# Side-chain swaps in an antibody against cytochrome c oxidase assembly factor 6

The target is cytochrome c oxidase assembly factor 6 from Komagataella: MALFSFSKQEEKAPTRSQRKLCWDARDEFFRCLDNIDVINSLDGRNKKTVTTECGTEEKFFEQNCAVSWVKYFKEKRVFDEKKAQLLKEAESQDATVIPLSGIRK

The starting antibody Fv, numbered sequentially along each chain: VH: EVQLQQSGAELVRPGASVKLSCTASGFTIIDGDMHWVKQRPEQGLEWIGRIVVHSGIARYAPKFQDKATITADTSSNTAYLQLSSLTSEDTAVYYCTRKRDSGGQTFQYWGQGTTLTVSS VL: DIQMTQTTSSLSASLGDRVTISCRASQDISRWLNWYQQKPDGTVKLLIYYASNLESGVPSRFSGSGSGTDYSLTISNLEQEDIATYFCQQVYTAYRTFGGGTKLEIK

The two are predicted to dock like this:
């Protein structure tokens, strides 16, 4: 029995030019989301606002990126925001809880 | 079909506050954002700020951060601009604006403007 | 905060002239720039969006160009109805900053 190995397993890697178009389109869509203070475009509560304010940018993003990459980038955006919030909380705790007293003496 | 109808002219004294209104027809404001623009006599257009209506999140140009408050009432389909501690520098025409649906980031729809005069 | 500068505040030209109005952003705005016309009666109208796209119904004698920080609006074959003030606007950020405007007068 042969091992499963087909071109259908996404052997269609995008070219450097296609990848750049996808990334540029992603960045323009995410800029539009920033401009309307939307982090999670996958949240149903944001759907109408995203379509109304960023619909053209979203369609361009979806046209220039594979469906799996569109989903991935939208999810990564939410993850990166959570990570940034955790980092901000850690900095606040470090500034208020643990002064650098070892250098004093 | 989309129209933005603004409230009438206001004459107010320095130090007072005023609340200007902008009522939309032809679309539901909860679905997008609403913007306000100032134009003093013989001066250019200044973007004041905007509200993303469904979330209630407002942003302001730094110059207006302590001057302006933008709110919205979805039940009346109306956006508001409140200006506090009025001075002669606040004498201007104020426009509400809305971007074209589906992106493009353009102010396609403008209200007729509301003239505010701050006079001692 | 992105600042938009229109260095020329007032411009006089003759009918039929070709006029260019400049606009400079304090940072790269990636062609997210619009041009508006304000007539003497106060009416504001979109002319150009995304630096070079002509809005529907706007005469083809209007054109936009530029990238990065430097943008321009060109009016060829200047006509009497072009008496107006012209504003650039960046829409790269949420702050939608306008330029100071260029008043066009026709002699």

All structures and binding effects described here are predicted by computer, not measured at the bench.

## Step 1: light-chain N to L at position 53

Swapping N to L in CDR-L2 gives a better predicted binder, which becomes the current lead. N53 has no lasting target contact, and L53 only grazes target F4. Elsewhere, heavy-chain D33 settles against target E53 and hydrogen bonds rearrange around heavy-chain D31 and S102, so the benefit may be indirect.

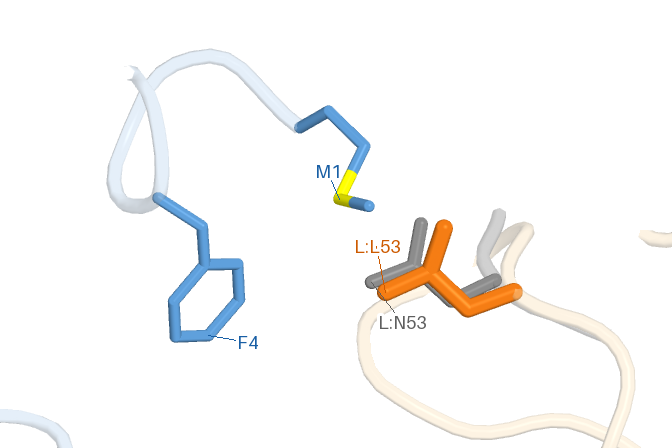
Light-chain N to L at position 53, with the old side chain gray, the new one orange, and target M1 and F4 blue. Throughout, dashed lines are the polar contacts of just the one model drawn; the text goes by what most predictions agree on, which may be fewer bonds.

## Step 2: heavy-chain S to G at position 102

With S to G in CDR-H3, the design is predicted to bind much worse. Glycine keeps backbone hydrogen bonds to target T52 and T56 but loses serine's side-chain bond to the T51 backbone. That loss, or a floppier loop, may matter in this version of the antibody.

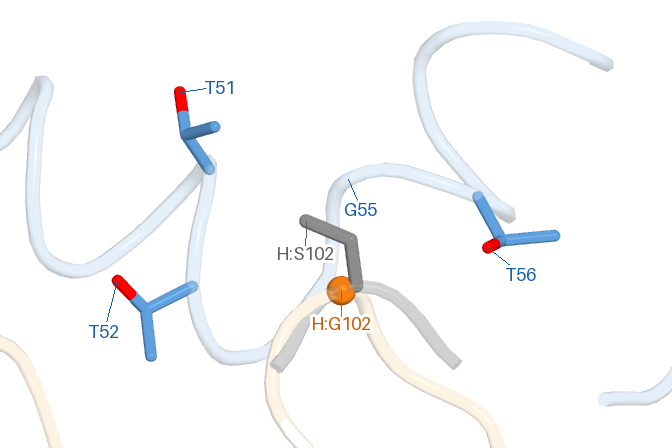
Heavy-chain S to G at position 102, with target T51, T52, G55 and T56.

## Step 3: light-chain Y to E at position 92

Y to E in CDR-L3 makes a far poorer predicted binder. Y92 lies against target R31, and its backbone bonds to R31 and N35. The variant cannot be placed reliably. Although glutamate complements arginine's charge, it probably cannot replace the ring's broad, flat surface.

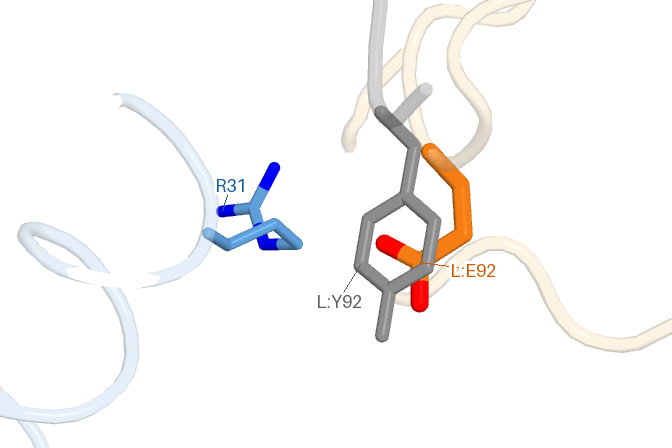
Light-chain Y to E at position 92, overlaid on the earlier design's pose, with target R31.

## Step 4: light-chain T to I at position 93

After T to I in CDR-L3, binding is much less likely, by the model. T93 only brushes target N35, and the variant has no dependable pose. So faint a contact does not explain the drop, though threonine may support its neighbours Y92 and A94, whose backbones bond to N35.

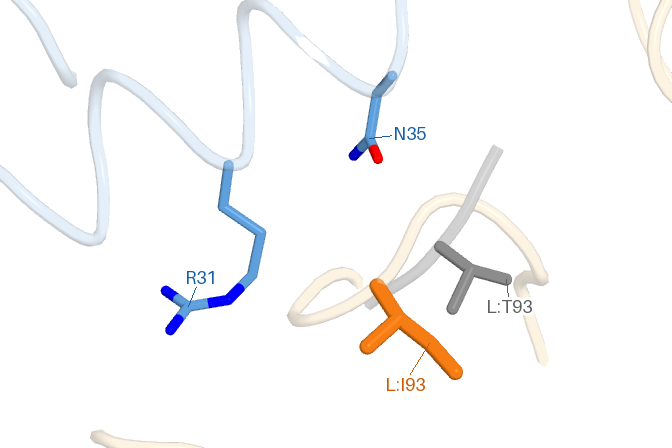
Light-chain T to I at position 93, with target R31 and N35.

## Step 5: light-chain V to G at position 91

V to G, also in CDR-L3, is predicted to bind far worse. V91 makes only glancing contact with target R31 and N35, yet the variant's placement is uncertain. Glycine frees the backbone, so valine's job may be to hold the loop's shape.

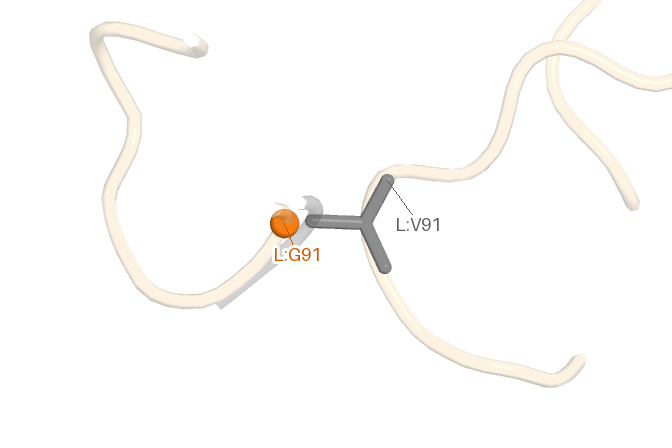
Light-chain V to G at position 91, overlaid on the earlier design's pose.

## Step 6: heavy-chain S to N at position 102 and light-chain S to R at position 30

Together, S to N in CDR-H3 and S to R in CDR-L1 yield a better predicted binder, and both are carried forward. Heavy-chain N102 keeps backbone bonds to target T52 and T56, moves its side-chain bond from the T51 backbone to that of T56, and rests against G55.

Light-chain S30 has no regular partner, whereas R30 forms a salt bridge with target E28, despite nearing the positive target R31. Neither swap can be credited alone.

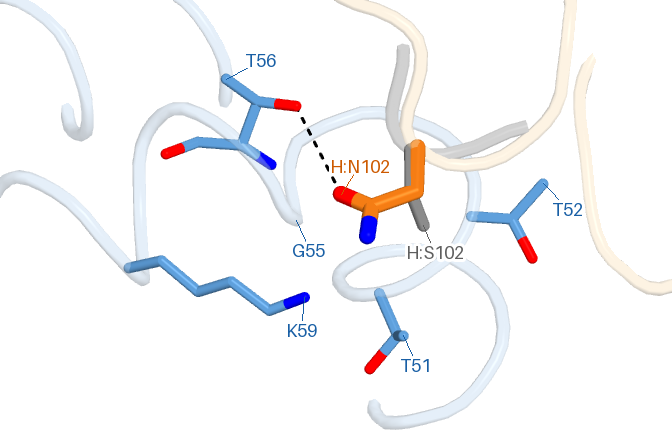
Heavy-chain S to N at position 102, with target T51, T52, G55, T56 and K59.

## Step 7: heavy-chain N to V at position 102

N to V in CDR-H3 leaves a much poorer predicted binder. Valine keeps none of asparagine's contacts with target T52, G55 and T56. Heavy-chain D31 and D101 also let go of T52, and Q105 of target E57. Valine branches next to the backbone, which may hinder the shape this loop needs.

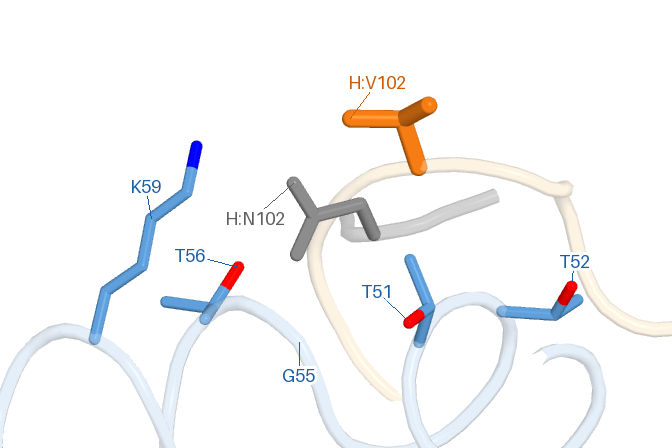
Heavy-chain N to V at position 102, with target T51, T52, G55, T56 and K59.

## Step 8: heavy-chain N to G at position 102 and Q to R at position 105

With N to G and Q to R in CDR-H3, the antibody is far less likely to bind, by the model. In the current lead, N102 holds target T52 and T56, while Q105 bonds to target E57 and the E53 backbone. Arginine might seem suited to these acidic residues, but no reliable pose emerges, and this step cannot separate the swaps.

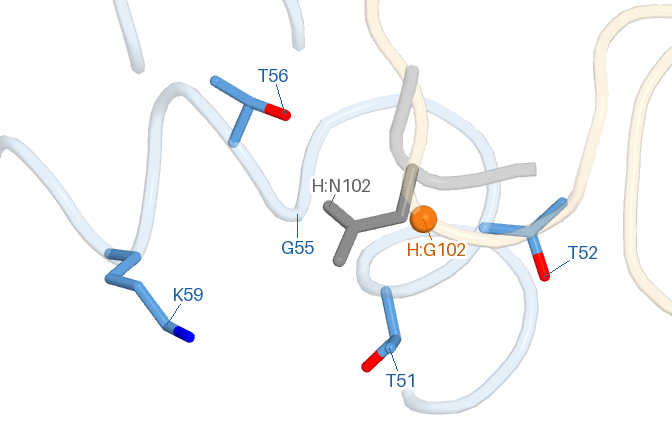
Heavy-chain N to G at position 102, with target T51, T52, G55, T56 and K59.

## Step 9: heavy-chain G to H at position 32

G to H in CDR-H1 is predicted to bind much worse. G32 skims target T49, T52 and E53. Histidine presses against T52, but heavy-chain D31 and D101 lose their contacts there, and N102 leaves target G55. The ring probably crowds a closely fitting spot.

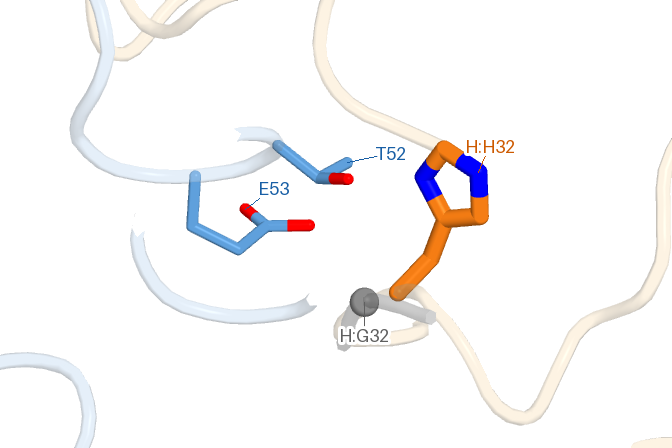
Heavy-chain G to H at position 32, with target T52 and E53.

## Step 10: heavy-chain D to Y at position 33 and light-chain Y to H at position 92

Combining D to Y in CDR-H1 with Y to H in CDR-L3 produces a far poorer predicted binder. Heavy-chain D33 bonds through its backbone to target E53, and light-chain Y92 covers target R31. The variant's position is unresolved. Extra bulk at 33, a smaller, more polar ring at 92, or both could be responsible.

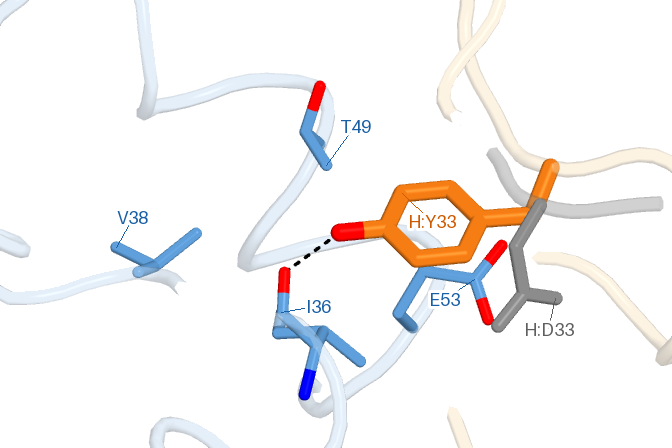
Heavy-chain D to Y at position 33, with target I36, V38, T49 and E53.

## Step 11: heavy-chain D to S at position 31

D to S in CDR-H1 makes binding much less likely, by the model. Serine still lies against target K48 and keeps the backbone bond to T52, but the bond to T49 disappears. Heavy-chain N102 and light-chain W32 also shed contacts. Aspartate's charge near the positive K48 may help position the loop.

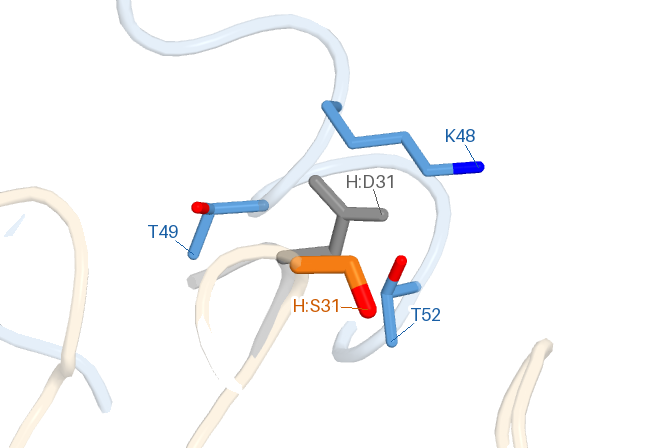
Heavy-chain D to S at position 31, with target K48, T49 and T52.

## Step 12: heavy-chain D to L at position 33

With D to L in CDR-H1, the design is predicted to bind better and becomes the current lead. D33 puts a negative charge beside target E53. Leucine removes it, keeps the backbone bond, and nestles against target I36 and E53.

Heavy-chain K99 gives up its salt bridge with E53, instead lying along that residue and bonding to the target T52 backbone. Less repulsion and more nonpolar contact plausibly outweigh the loss.

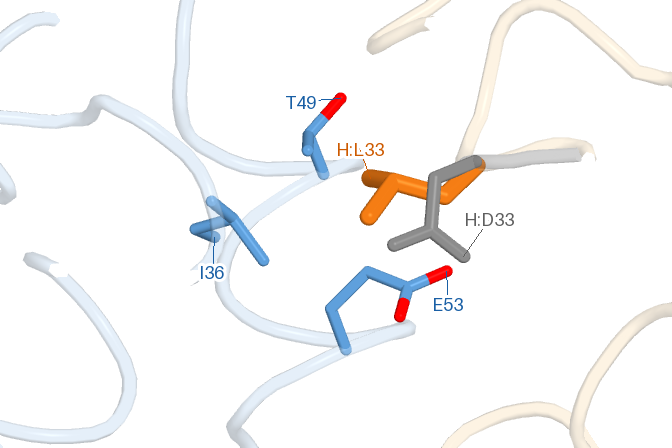
Heavy-chain D to L at position 33, with target I36, T49 and E53.

## Step 13: heavy-chain L to A at position 33 and light-chain W to N at position 32

L to A in CDR-H1 plus W to N in CDR-L1 leaves predicted binding about level, so neither is kept. Heavy-chain A33 retains only the backbone bond to target E53. Light-chain W32 bonds to target E28 and spreads across E28, R31 and E57, whereas asparagine just grazes E28 and R31.

Heavy-chain D31 and H54 also lose hydrogen bonds. New contacts, including a salt bridge from light-chain R30 to target D24, may compensate.

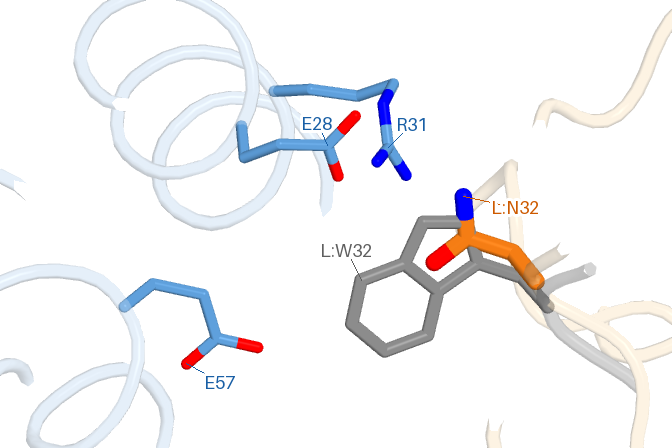
Light-chain W to N at position 32, with target E28, R31 and E57.

## Step 14: light-chain Y to F at position 92

Y to F in CDR-L3 is an equally good predicted binder, near enough, and the current lead stays. Phenylalanine keeps the contact with target R31 and the backbone bonds to R31 and N35, while light-chain V91 adds a backbone bond to R31. Read alongside step 3, this suggests the ring matters more than its hydroxyl.

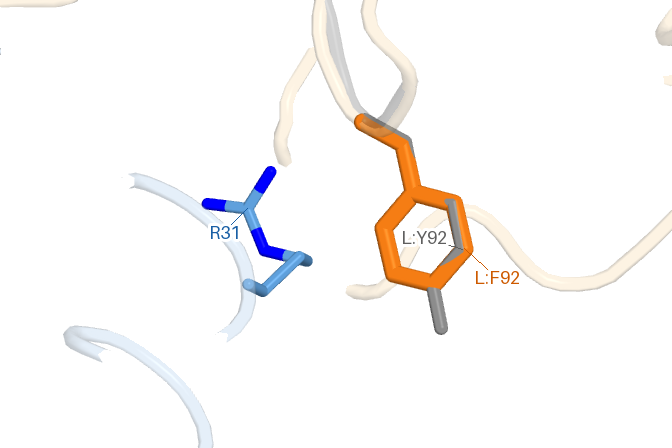
Light-chain Y to F at position 92, with target R31.

## Step 15: heavy-chain H to L at position 54

Predicted binding hardly changes with H to L in CDR-H2, and the swap is not kept. Histidine hydrogen-bonds to target N46 and T49, while leucine merely brushes them and R45. Heavy-chain D31 also loses its bond to T49. These bonds appear dispensable, perhaps because water serves such polar groups equally well.

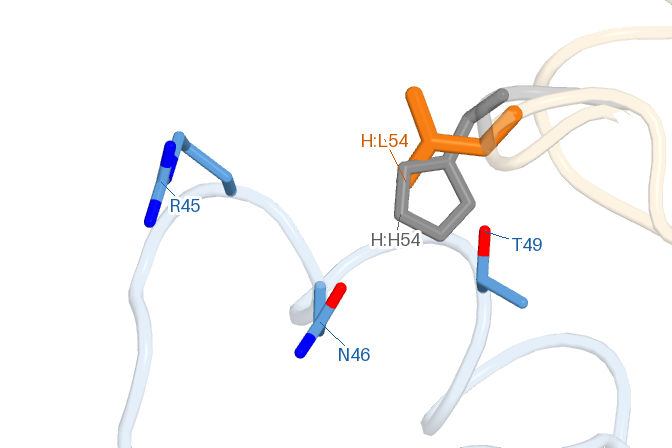
Heavy-chain H to L at position 54, with target R45, N46 and T49.

## Step 16: heavy-chain L to Y at position 33 and N to A at position 102

Pairing L to Y in CDR-H1 with N to A in CDR-H3 is predicted to bind far worse. L33 fits against target I36 and E53, and N102 bonds to target T52 and T56, but the variant has no trustworthy pose. As in step 10, tyrosine may be too large at 33, though it is never tested alone.

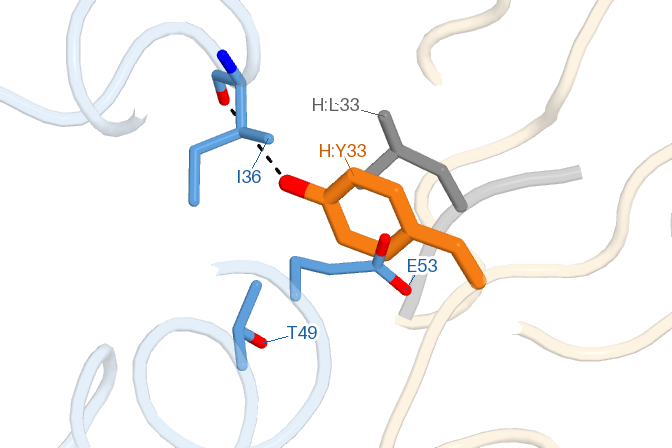
Heavy-chain L to Y at position 33, with target I36, T49 and E53.

## Step 17: heavy-chain N to G at position 102

On its own, N to G in CDR-H3 is about as likely to bind, by the model, and the current lead stands. Glycine loses asparagine's side-chain bond but reaches target T52 and T56 through its backbone. The same residue is costly in step 2, so its effect seems to depend on the swaps adopted since. This also casts suspicion on R105 in step 8, although that design lacks L33.

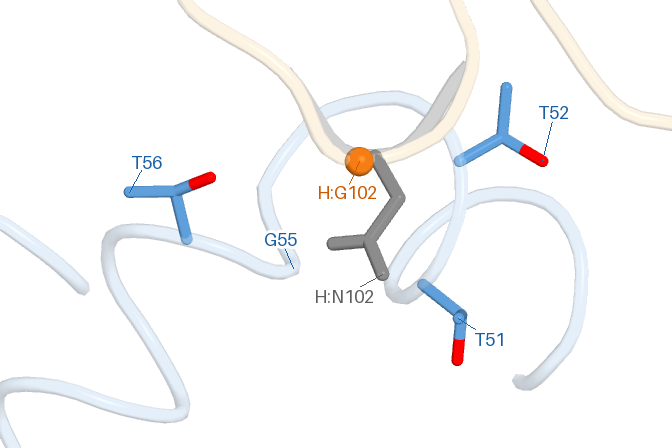
Heavy-chain N to G at position 102, with target T51, T52, G55 and T56.

## Step 18: heavy-chain R to F at position 98

R to F at the base of CDR-H3 gives a much poorer predicted binder. R98 only skims target T52, and phenylalanine makes no lasting contact. The antibody shifts, separating heavy-chain D31 from T52, L33 from target E53, and H54 from target T49. Arginine probably braces the loops.

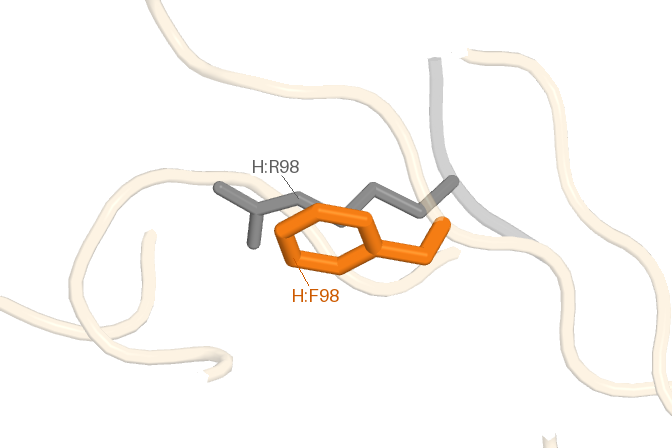
Heavy-chain R to F at position 98, with the old binder overlaid on the new pose.

## The final design

The best design overall comes from step 12. It carries light-chain S to R at position 30 and N to L at position 53, with heavy-chain D to L at position 33 and S to N at position 102. It is predicted to bind far better than the start, with a confidently modelled interface.

Its sequence is: VH: EVQLQQSGAELVRPGASVKLSCTASGFTIIDGLMHWVKQRPEQGLEWIGRIVVHSGIARYAPKFQDKATITADTSSNTAYLQLSSLTSEDTAVYYCTRKRDNGGQTFQYWGQGTTLTVSS VL: DIQMTQTTSSLSASLGDRVTISCRASQDIRRWLNWYQQKPDGTVKLLIYYASLLESGVPSRFSGSGSGTDYSLTISNLEQEDIATYFCQQVYTAYRTFGGGTKLEIK

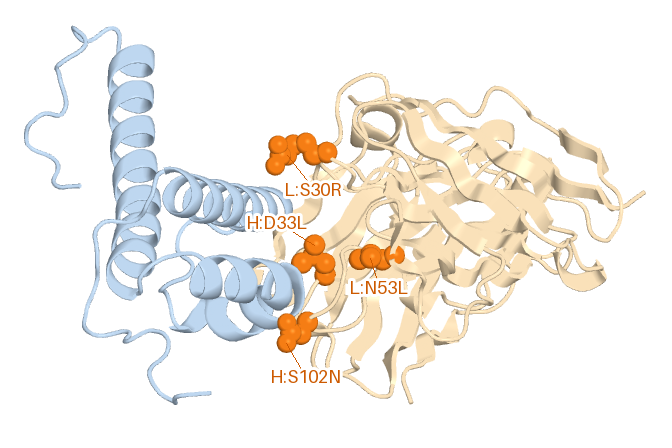
The final complex, with the target pale blue, the antibody pale orange, and side chains that differ from the start as orange spheres.

## What this target wants from a binder

Along the target's helical stretch from K48 to E57, the predictions favor close-fitting heavy-chain loops that bond through their backbones. They prefer aspartate at 31, glycine at 32, and a modest, uncharged side chain such as leucine at 33, beside target I36 and E53. Position 102 accepts asparagine, or glycine in the final design, while Q105 supplies polar bonds to target E53 and E57.

Around target E28, R31 and N35, they favor a tyrosine or phenylalanine ring at light-chain 92, flanked by V91 and T93. Light-chain R30 complements E28, though its benefit is not isolated, and light-chain L53 helps for unclear reasons. Heavy-chain R50 and R59 form salt bridges with target D37 but are untested. Heavy-chain H54 appears replaceable, as does light-chain W32 in the one pairing tried.

The predictions disfavor bulk at heavy-chain 32 and possibly 33, valine at heavy-chain 102, and acidic residues at heavy-chain 33 or light-chain 92. They also caution against replacing residues just because they make little target contact: heavy-chain R98 and light-chain V91 and T93 probably hold the binding loops in place.